# Designing a minibinder against a histidine phosphatase family protein

The target is a histidine phosphatase family protein from a Saprospiraceae bacterium, possibly a single domain of it. Its binding site combines loops around Trp15, Asn110 and Asn127 with charged residues such as Arg9, Arg24, Arg29, Arg58, Glu114 and Lys160.

Target sequence: MQKLIFVVRHAKSSWESPLKDLDRPLNDRGIRTAPIMAALFKDLILGPTLVISSPANRAFSTAKVFHAECQLEEPIKVVNDLYFGDEESYLESIRKVADKFRTVALFGHNPKVEDFSARVVNGYTGNVPTCAIMSFISEVNEWKEVDWSTIQYNKHYFPKELE

Starting binder, 86 residues: QIVFKFDENDPDFKFVKANIAQMSLENLQEFIYELRDALIEKLGQKKATPEQIKNMEKEFYKHFGHHMTPEQKKKVKSVFAKLKNQ

Predicted complex (target, then binder):
Amino acid sequence: MQKLIFVVRHAKSSWESPLKDLDRPLNDRGIRTAPIMAALFKDLILGPTLVISSPANRAFSTAKVFHAECQLEEPIKVVNDLYFGDEESYLESIRKVADKFRTVALFGHNPKVEDFSARVVNGYTGNVPTCAIMSFISEVNEWKEVDWSTIQYNKHYFPKELE
Amino acid sequence: QIVFKFDENDPDFKFVKANIAQMSLENLQEFIYELRDALIEKLGQKKATPEQIKNMEKEFYKHFGHHMTPEQKKKVKSVFAKLKNQ
């Protein structure tokens, strides 16, 4: 069965705040970009969809916009290792998705998004800008069967390319 | 030819300069990736060349090297090495 995997780099954030790193908010550009990309994402998803986010405010704020635009019923799941881990942590999160979901979207950070994108079958090796949607497909019966050899890069959607 | 330079009047630059010693290694890595994003956007290209990344690295150390811990310097060196090899 074809499973849809999206990995999204968080929208652009502010550095000018005295807040802790996990608390850094989206900046004005990020706030404008996230709804545009969320509207596109709504047309890309199929079936029951789980949204997984890093605990960082910039990632969760981006995920909330996408989640709300798609009117998803399943609450956003927060996974600490999308922030603290590496690209293996993204695979591990995907493998734990309940089989009732057809689509998963993970909201995280570079370099992990770029490392994940490059490591899959026919992977993407370029720059992944903020709020980019990286699309992948895996042909497996259950999410626990997902592995680097089963994930194929599909396409990408970058904010600049939509203008 | 566009050479990477910091805008010293940018609030983001000023905040990072004042606080870089307190930044986590992860935060520092993300900052560098966002600098690479800004460079690529300004260049109008899909990638920065290794030479362009090397110039960004020189500018980074010029403004921040003095303020970084040894652990941060090791991380920054690793991040720039990775970016030069993309």

All structures and effects on binding here come from computation rather than experiment. Each candidate is made from, and compared with, the best design so far, called the parent sequence. Substitutions are always in the binder, and target residues are labelled as such.

## Candidate 1

What does Tyr33Asp/Glu34Tyr/Lys82His, in helices 2 and 4, do to the starting design?

Result: It is predicted to be very harmful. Originally, Tyr33 rests against target Asn110 and Pro111, Glu34 hydrogen-bonds to target Ser13 and Trp15, and Lys82 pairs with target Asp115. The candidate cannot be placed reliably on the target, and no single substitution can be blamed.

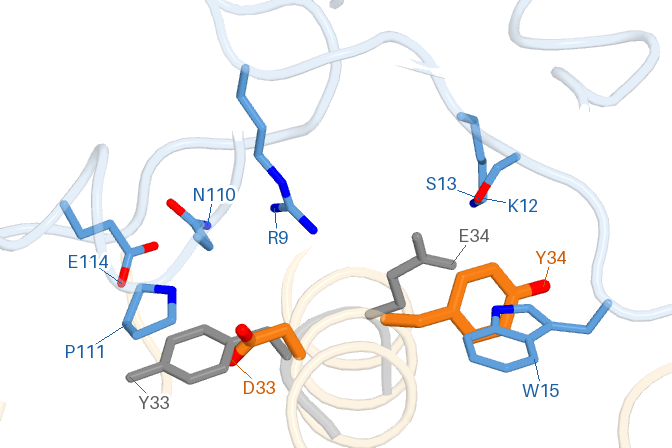
Glu34Tyr and Tyr33Asp near target Ser13, Trp15, Asn110 and Pro111, with old side chains gray, new ones orange and target residues blue. The close-ups each come from a single predicted structure, whose polar contacts are dashed; some don't hold up in repeat predictions, and the text doesn't count them.

## Candidate 2

How does Phe31Tyr, in helix 2, fare?

Result: The added hydroxyl is predicted to be harmless, with no clear gain. Either ring lies against target Trp15, which suggests that the shared aromatic surface is what counts. The parent sequence stays.

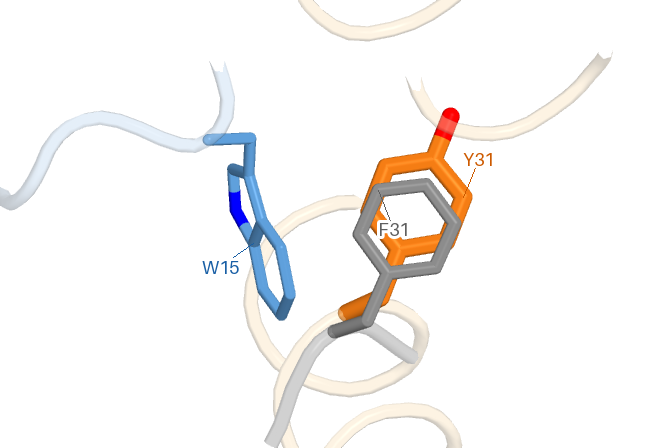
Phe31Tyr beside target Trp15.

## Candidate 3

What follows from Glu30Gln, in helix 2?

Result: Predicted binding is about unchanged, so the substitution is harmless but not kept. Glu30 forms salt bridges with target Arg24 and Arg58, yet sits near the like charge of target Asp21. Glutamine hydrogen-bonds to target Arg58 and the Asn110 backbone. These bonds and the relief from repulsion may offset the lost bridges.

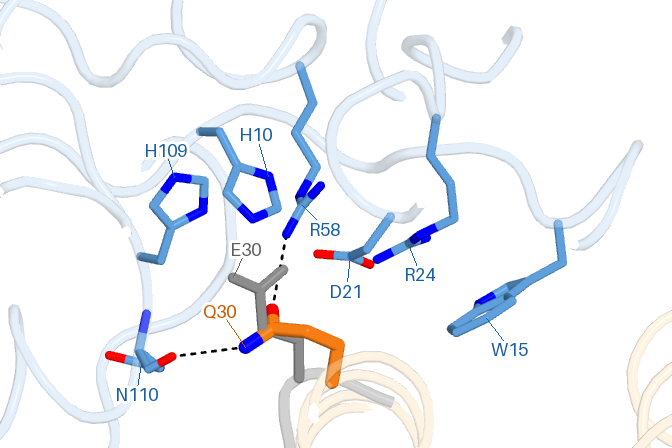
Glu30Gln among target Asp21, Arg24, Arg58 and Asn110.

## Candidate 4

What is the effect of Asp12Asn/Gln29Glu/Glu30Lys, in helices 1 and 2?

Result: The prediction is severely harmful, with no dependable binding arrangement. In the parent sequence, Asp12 hydrogen-bonds to the backbone of target Trp15 and Glu16, and Gln29 touches target Pro111. Lys30 would bring positive charge toward the target's arginines, a plausible cause that this candidate does not isolate.

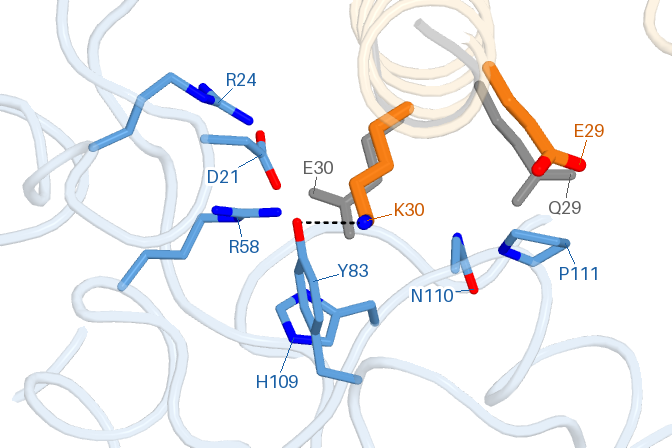
Glu30Lys and Gln29Glu near target Arg24, Arg58 and Pro111.

## Candidate 5

How does Glu26Asn/Ile40Leu, within helix 2, compare?

Result: The pair is predicted to be helpful and enters the parent sequence. Asn26 gives up glutamate's salt bridge with target Lys112 and only grazes that residue and target Tyr83. Leu40, like isoleucine, meets target Asn127. Elsewhere, binder Tyr33 reaches target Glu114, and binder Lys46 forms a backbone hydrogen bond with target Asn127. Neither substitution can be credited separately.

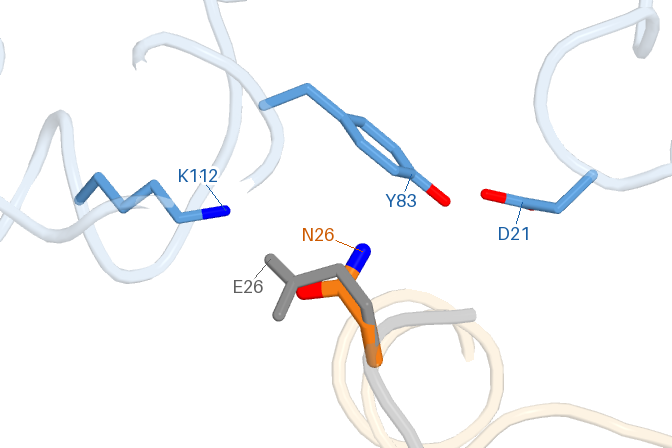
Glu26Asn near target Asp21, Tyr83 and Lys112.

## Candidate 6

What happens with Leu40Tyr, in helix 2?

Result: Tyrosine is predicted to be harmful. It still contacts target Asn127, and binder Arg36 and Asp37 gain hydrogen bonds there, while binder Glu30 loses one to target His109. The larger ring may fit less well than an aliphatic side chain, though the contacts give no clear explanation.

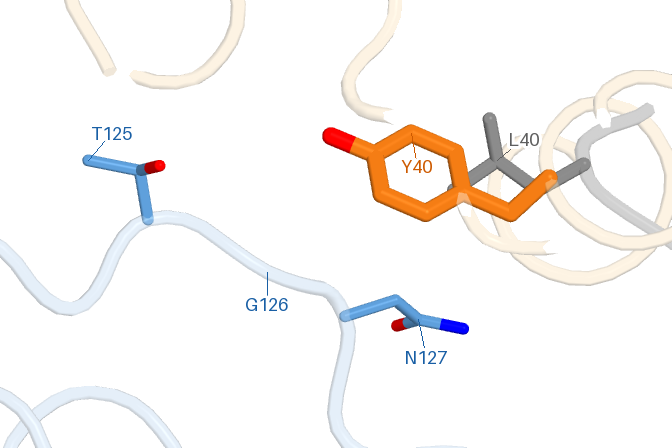
Leu40Tyr beside target Thr125, Gly126 and Asn127.

## Candidate 7

Where does Tyr33Leu/Glu41Gln/Gln86His, in helix 2 and at the C-terminus, lead?

Result: This set is predicted to be highly harmful, leaving the binder's placement uncertain. It removes the Tyr33 ring from target Asn110, Pro111 and Glu114, the Glu41 charge that pairs with target Arg29 and Lys160, and the Gln86 amide that bonds to target Glu114. Any of these could contribute.

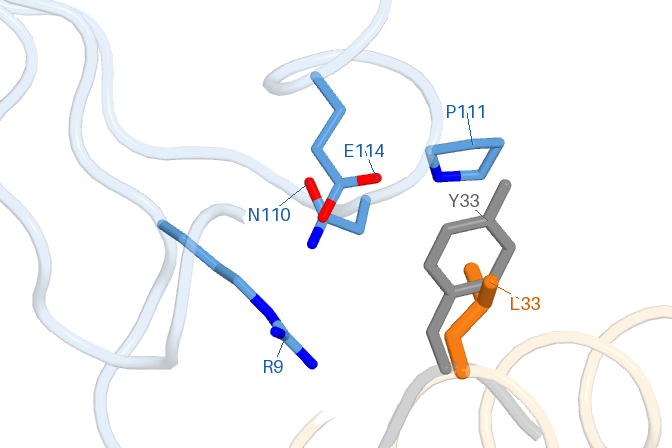
Tyr33Leu near target Asn110, Pro111 and Glu114.

## Candidate 8

What comes of Pro11Glu/Tyr33Phe/Glu34Phe, in helices 1 and 2?

Result: A strongly harmful effect is predicted. Glu11 loses proline's contact with target Glu16, and Phe33 keeps target Asn110 and Pro111 but not Glu114. Phe34 still touches target Trp15, but cannot reproduce glutamate's hydrogen bond to it or the salt bridge with target Lys12. Losing these polar interactions may be part of the cost.

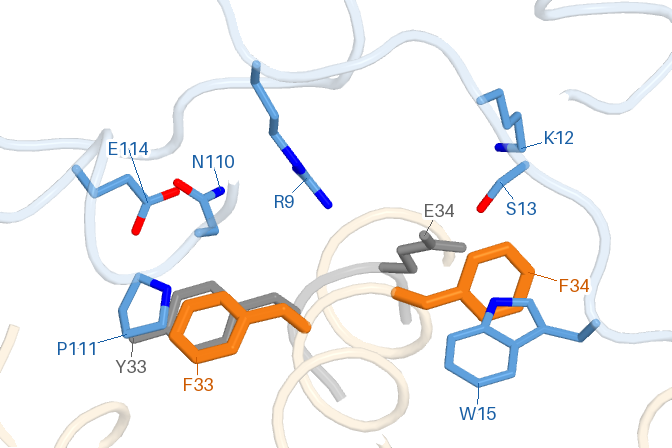
Glu34Phe and Tyr33Phe near target Lys12, Trp15, Pro111 and Glu114.

## Candidate 9

How does Lys47Gln, in a binder loop, perform?

Result: It is predicted to be harmless, with no advantage over the parent sequence. Lysine hydrogen-bonds to target Thr125 and lies along Thr125 and Gly126, whereas glutamine only brushes them. These contacts appear dispensable.

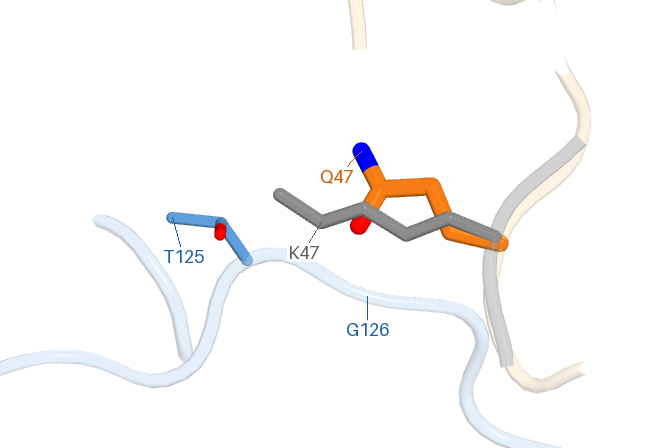
Lys47Gln beside target Thr125 and Gly126.

## Candidate 10

What does Asp12Thr do in helix 1?

Result: The prediction scarcely moves, making this harmless substitution one that is not retained. Threonine keeps contact with target Trp15 but loses aspartate's hydrogen bond to its backbone. Removing a negative charge near target Glu16 may compensate.

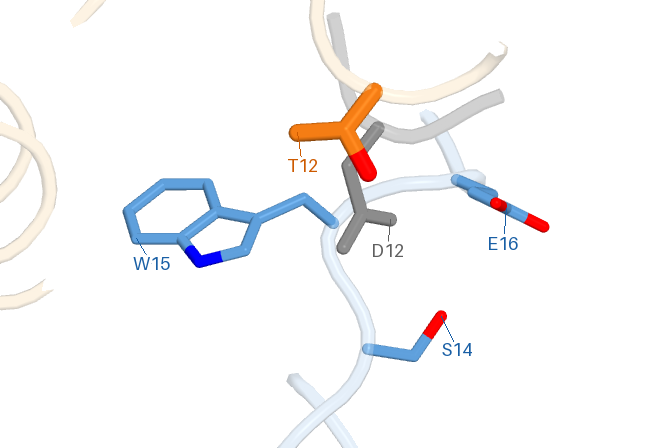
Asp12Thr near target Ser14, Trp15 and Glu16.

## Candidate 11

What is the outcome of Asn27Gln, in helix 2?

Result: The longer amide is predicted to be helpful and is carried forward. Both residues touch target Trp15 and Asp21, but the hydrogen bond moves from target Asp21 to the backbone of target Leu19. Binder Glu30 also switches its hydrogen bond from target His109 to His10. The extra methylene may let this region settle more comfortably.

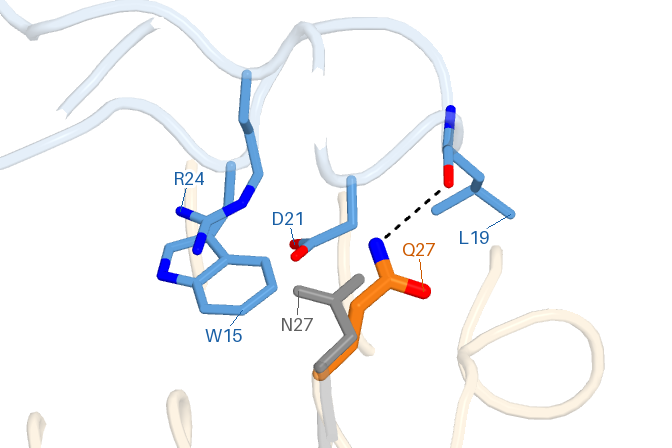
Asn27Gln among target Trp15, Leu19 and Asp21.

## Candidate 12

How does Glu41Gln, in helix 2, fare alone?

Result: It is predicted to be harmful. Glutamate's salt bridges with target Arg29 and Lys160 disappear, and glutamine is left skimming Arg29. Since the side chains are similar in size, the missing negative charge is the likely cause.

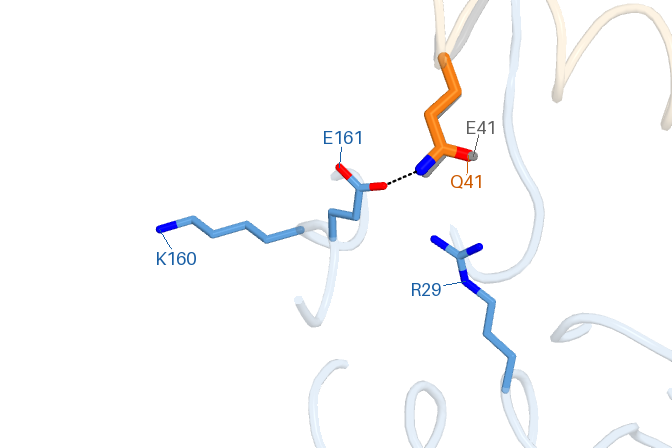
Glu41Gln near target Arg29, Lys160 and Glu161.

## Candidate 13

What about Glu30Lys by itself?

Result: Reversing the charge is predicted to be very harmful. The salt bridges with target Arg24 and Arg58 and the hydrogen bond to target His10 are lost. Lysine touches target Tyr83 and His109, but lies close to positive Arg58 and Lys112. Because neutral glutamine is tolerated in candidate 3, repulsion probably matters more than the lost bridges.

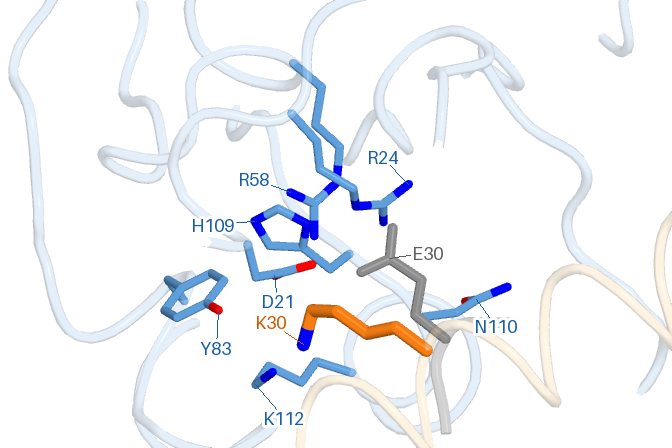
Glu30Lys among target Arg24, Arg58, Tyr83, His109 and Lys112.

## Candidate 14

What does Leu25Pro/Phe31Tyr/Glu34Asp do in helix 2?

Result: Together they are predicted to be harmful. Tyr31 stays against target Trp15, and Asp34 keeps the hydrogen bond to it while adding a salt bridge with target Arg9. Position 25 has no lasting target contact before or after. Proline lacks the backbone NH that helices use for hydrogen bonding, so distortion is a plausible but unproven explanation.

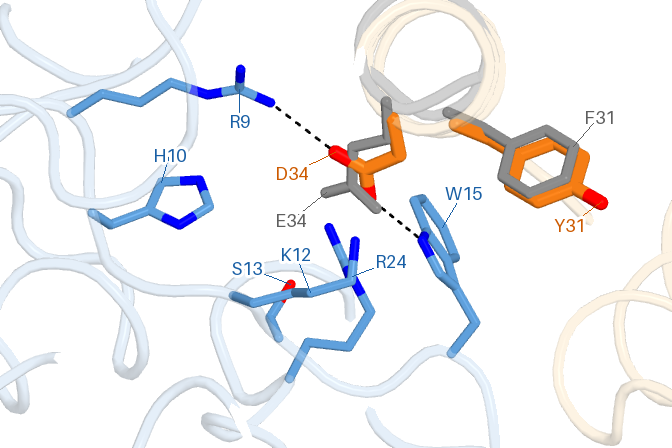
Glu34Asp and Phe31Tyr near target Arg9 and Trp15.

## Candidate 15

How does Phe15Ser/Phe31Tyr/Thr69Ser, spanning helix 1, helix 2 and a loop, compare?

Result: The combination is predicted to be helpful and becomes the parent sequence. Binder Phe15 spreads over target Trp15, Glu16, Ser17 and Leu19, whereas serine touches Glu16 and hydrogen-bonds to the Trp15 backbone. Tyr31 preserves its ring contact, and position 69 remains without a regular target partner. Phe31Tyr alone is harmless in candidate 2, so the serine's new bond is a reasonable explanation, though it is not tested separately.

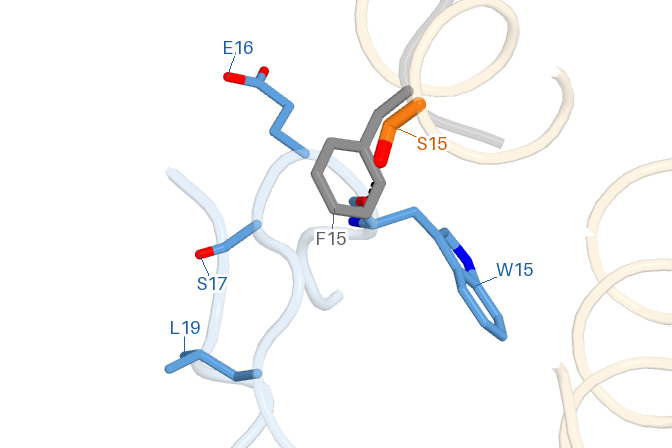
Phe15Ser beside target Trp15, Glu16, Ser17 and Leu19.

## Candidate 16

What follows from Pro11Ala/Met23Lys/Glu34Tyr, in helix 1, a loop and helix 2?

Result: The predicted effect is severely harmful. Ala11 still meets target Glu16, but Lys23 loses methionine's contact with target Trp15, and Tyr34 touches that tryptophan without glutamate's hydrogen bond. Every candidate with an aromatic residue at 34 does badly, although each carries other substitutions too.

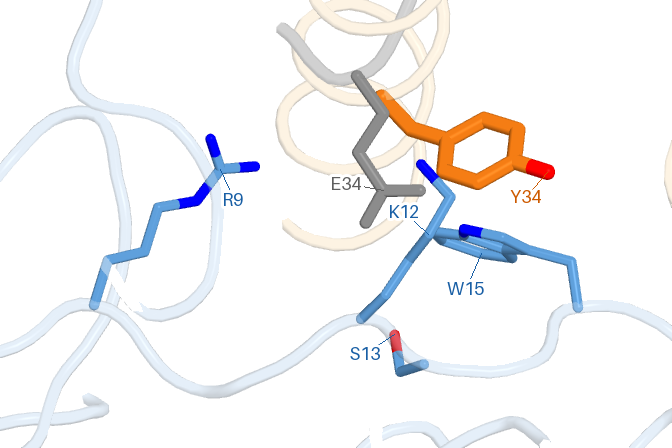
Glu34Tyr near target Arg9, Lys12, Ser13 and Trp15.

## Candidate 17

What is the effect of Ala21Ser/Lys47Gly, in helix 1 and a loop?

Result: The pair is predicted to be harmless but brings no gain, and is not kept. Neither residue at 21 consistently reaches the target. Gly47 gives up lysine's contacts with target Thr125 and Gly126 and only grazes Asn127, again suggesting that this lysine contributes little.

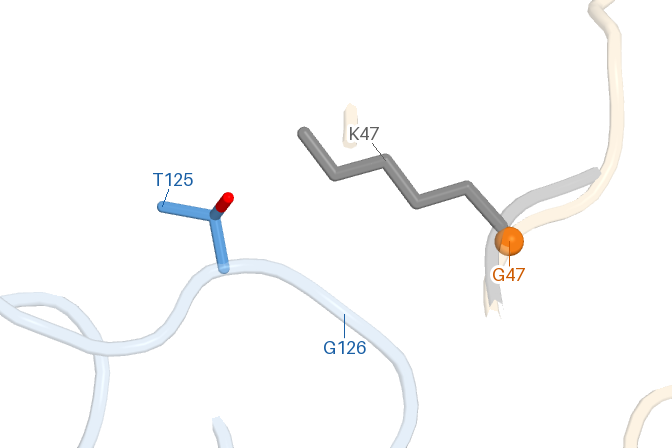
Lys47Gly near target Thr125 and Gly126.

## Candidate 18

How does Glu34Asp perform alone?

Result: The shorter acid is predicted to be harmless, leaving the parent sequence in place. It retains the hydrogen bond to target Trp15 and trades close packing there for a salt bridge with target Arg9. This strengthens the suspicion that Leu25Pro causes the loss in candidate 14, although the parent sequences differ.

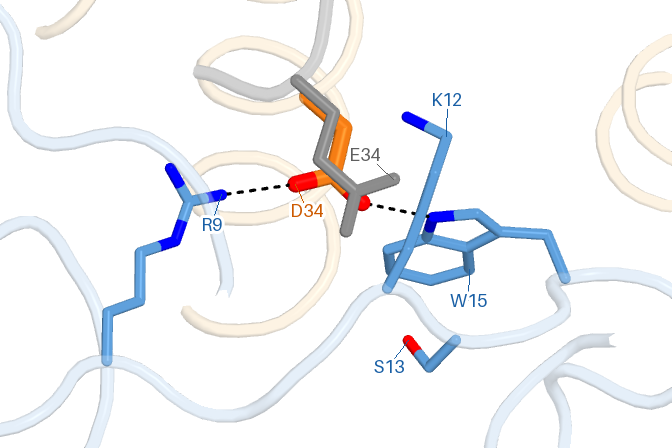
Glu34Asp near target Arg9 and Trp15.

## The final design and what the target wants

Candidate 15 is the best overall. It carries Phe15Ser/Glu26Asn/Asn27Gln/Phe31Tyr/Ile40Leu/Thr69Ser and is predicted to bind far better than the starting design, with a confidently modelled interface.

Final sequence: QIVFKFDENDPDFKSVKANIAQMSLNQLQEYIYELRDALLEKLGQKKATPEQIKNMEKEFYKHFGHHMSPEQKKKVKSVFAKLKNQ

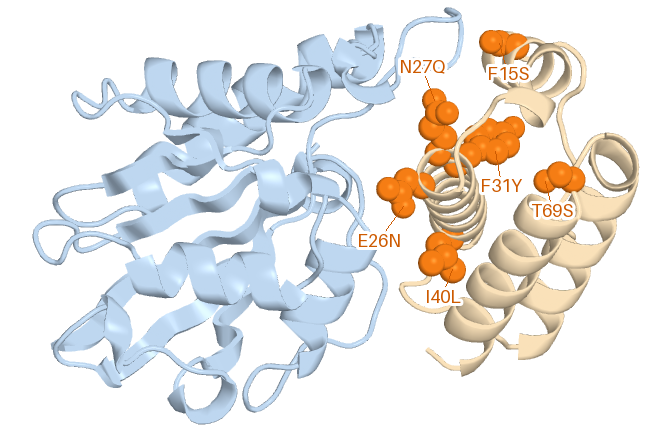
The whole final complex, with the target pale blue, the binder pale orange and side chains that differ from the start as orange spheres.

The predictions favor a binder that surrounds target Trp15 with both nonpolar surface and hydrogen bonds. That means methionine at binder position 23, either phenylalanine or tyrosine at 31, and glutamate or aspartate at 34. Glutamine is preferred to asparagine at 27, although its bond to target Leu19 does not persist in the final model. Small polar residues suit 12 and 15, with the evidence for Ser15, as for Met23, coming only from combined substitutions.

Farther along helix 2, the predictions favor a negative charge at 41, facing target Arg29 and Lys160, and leucine over tyrosine at 40. Position 30 accepts glutamate or glutamine. Tyr33 covers target Asn110, Pro111 and Glu114 and is best retained, though it is never varied alone. Binder Arg36, Asp37, Lys46 and Lys82 form further modelled salt bridges whose individual value is untested, while position 47 is forgiving.

The clearest things to avoid are lysine at 30, loss of the charge at 41 and tyrosine at 40. Less directly, the predictions also weigh against an aromatic ring at 34 and proline at 25.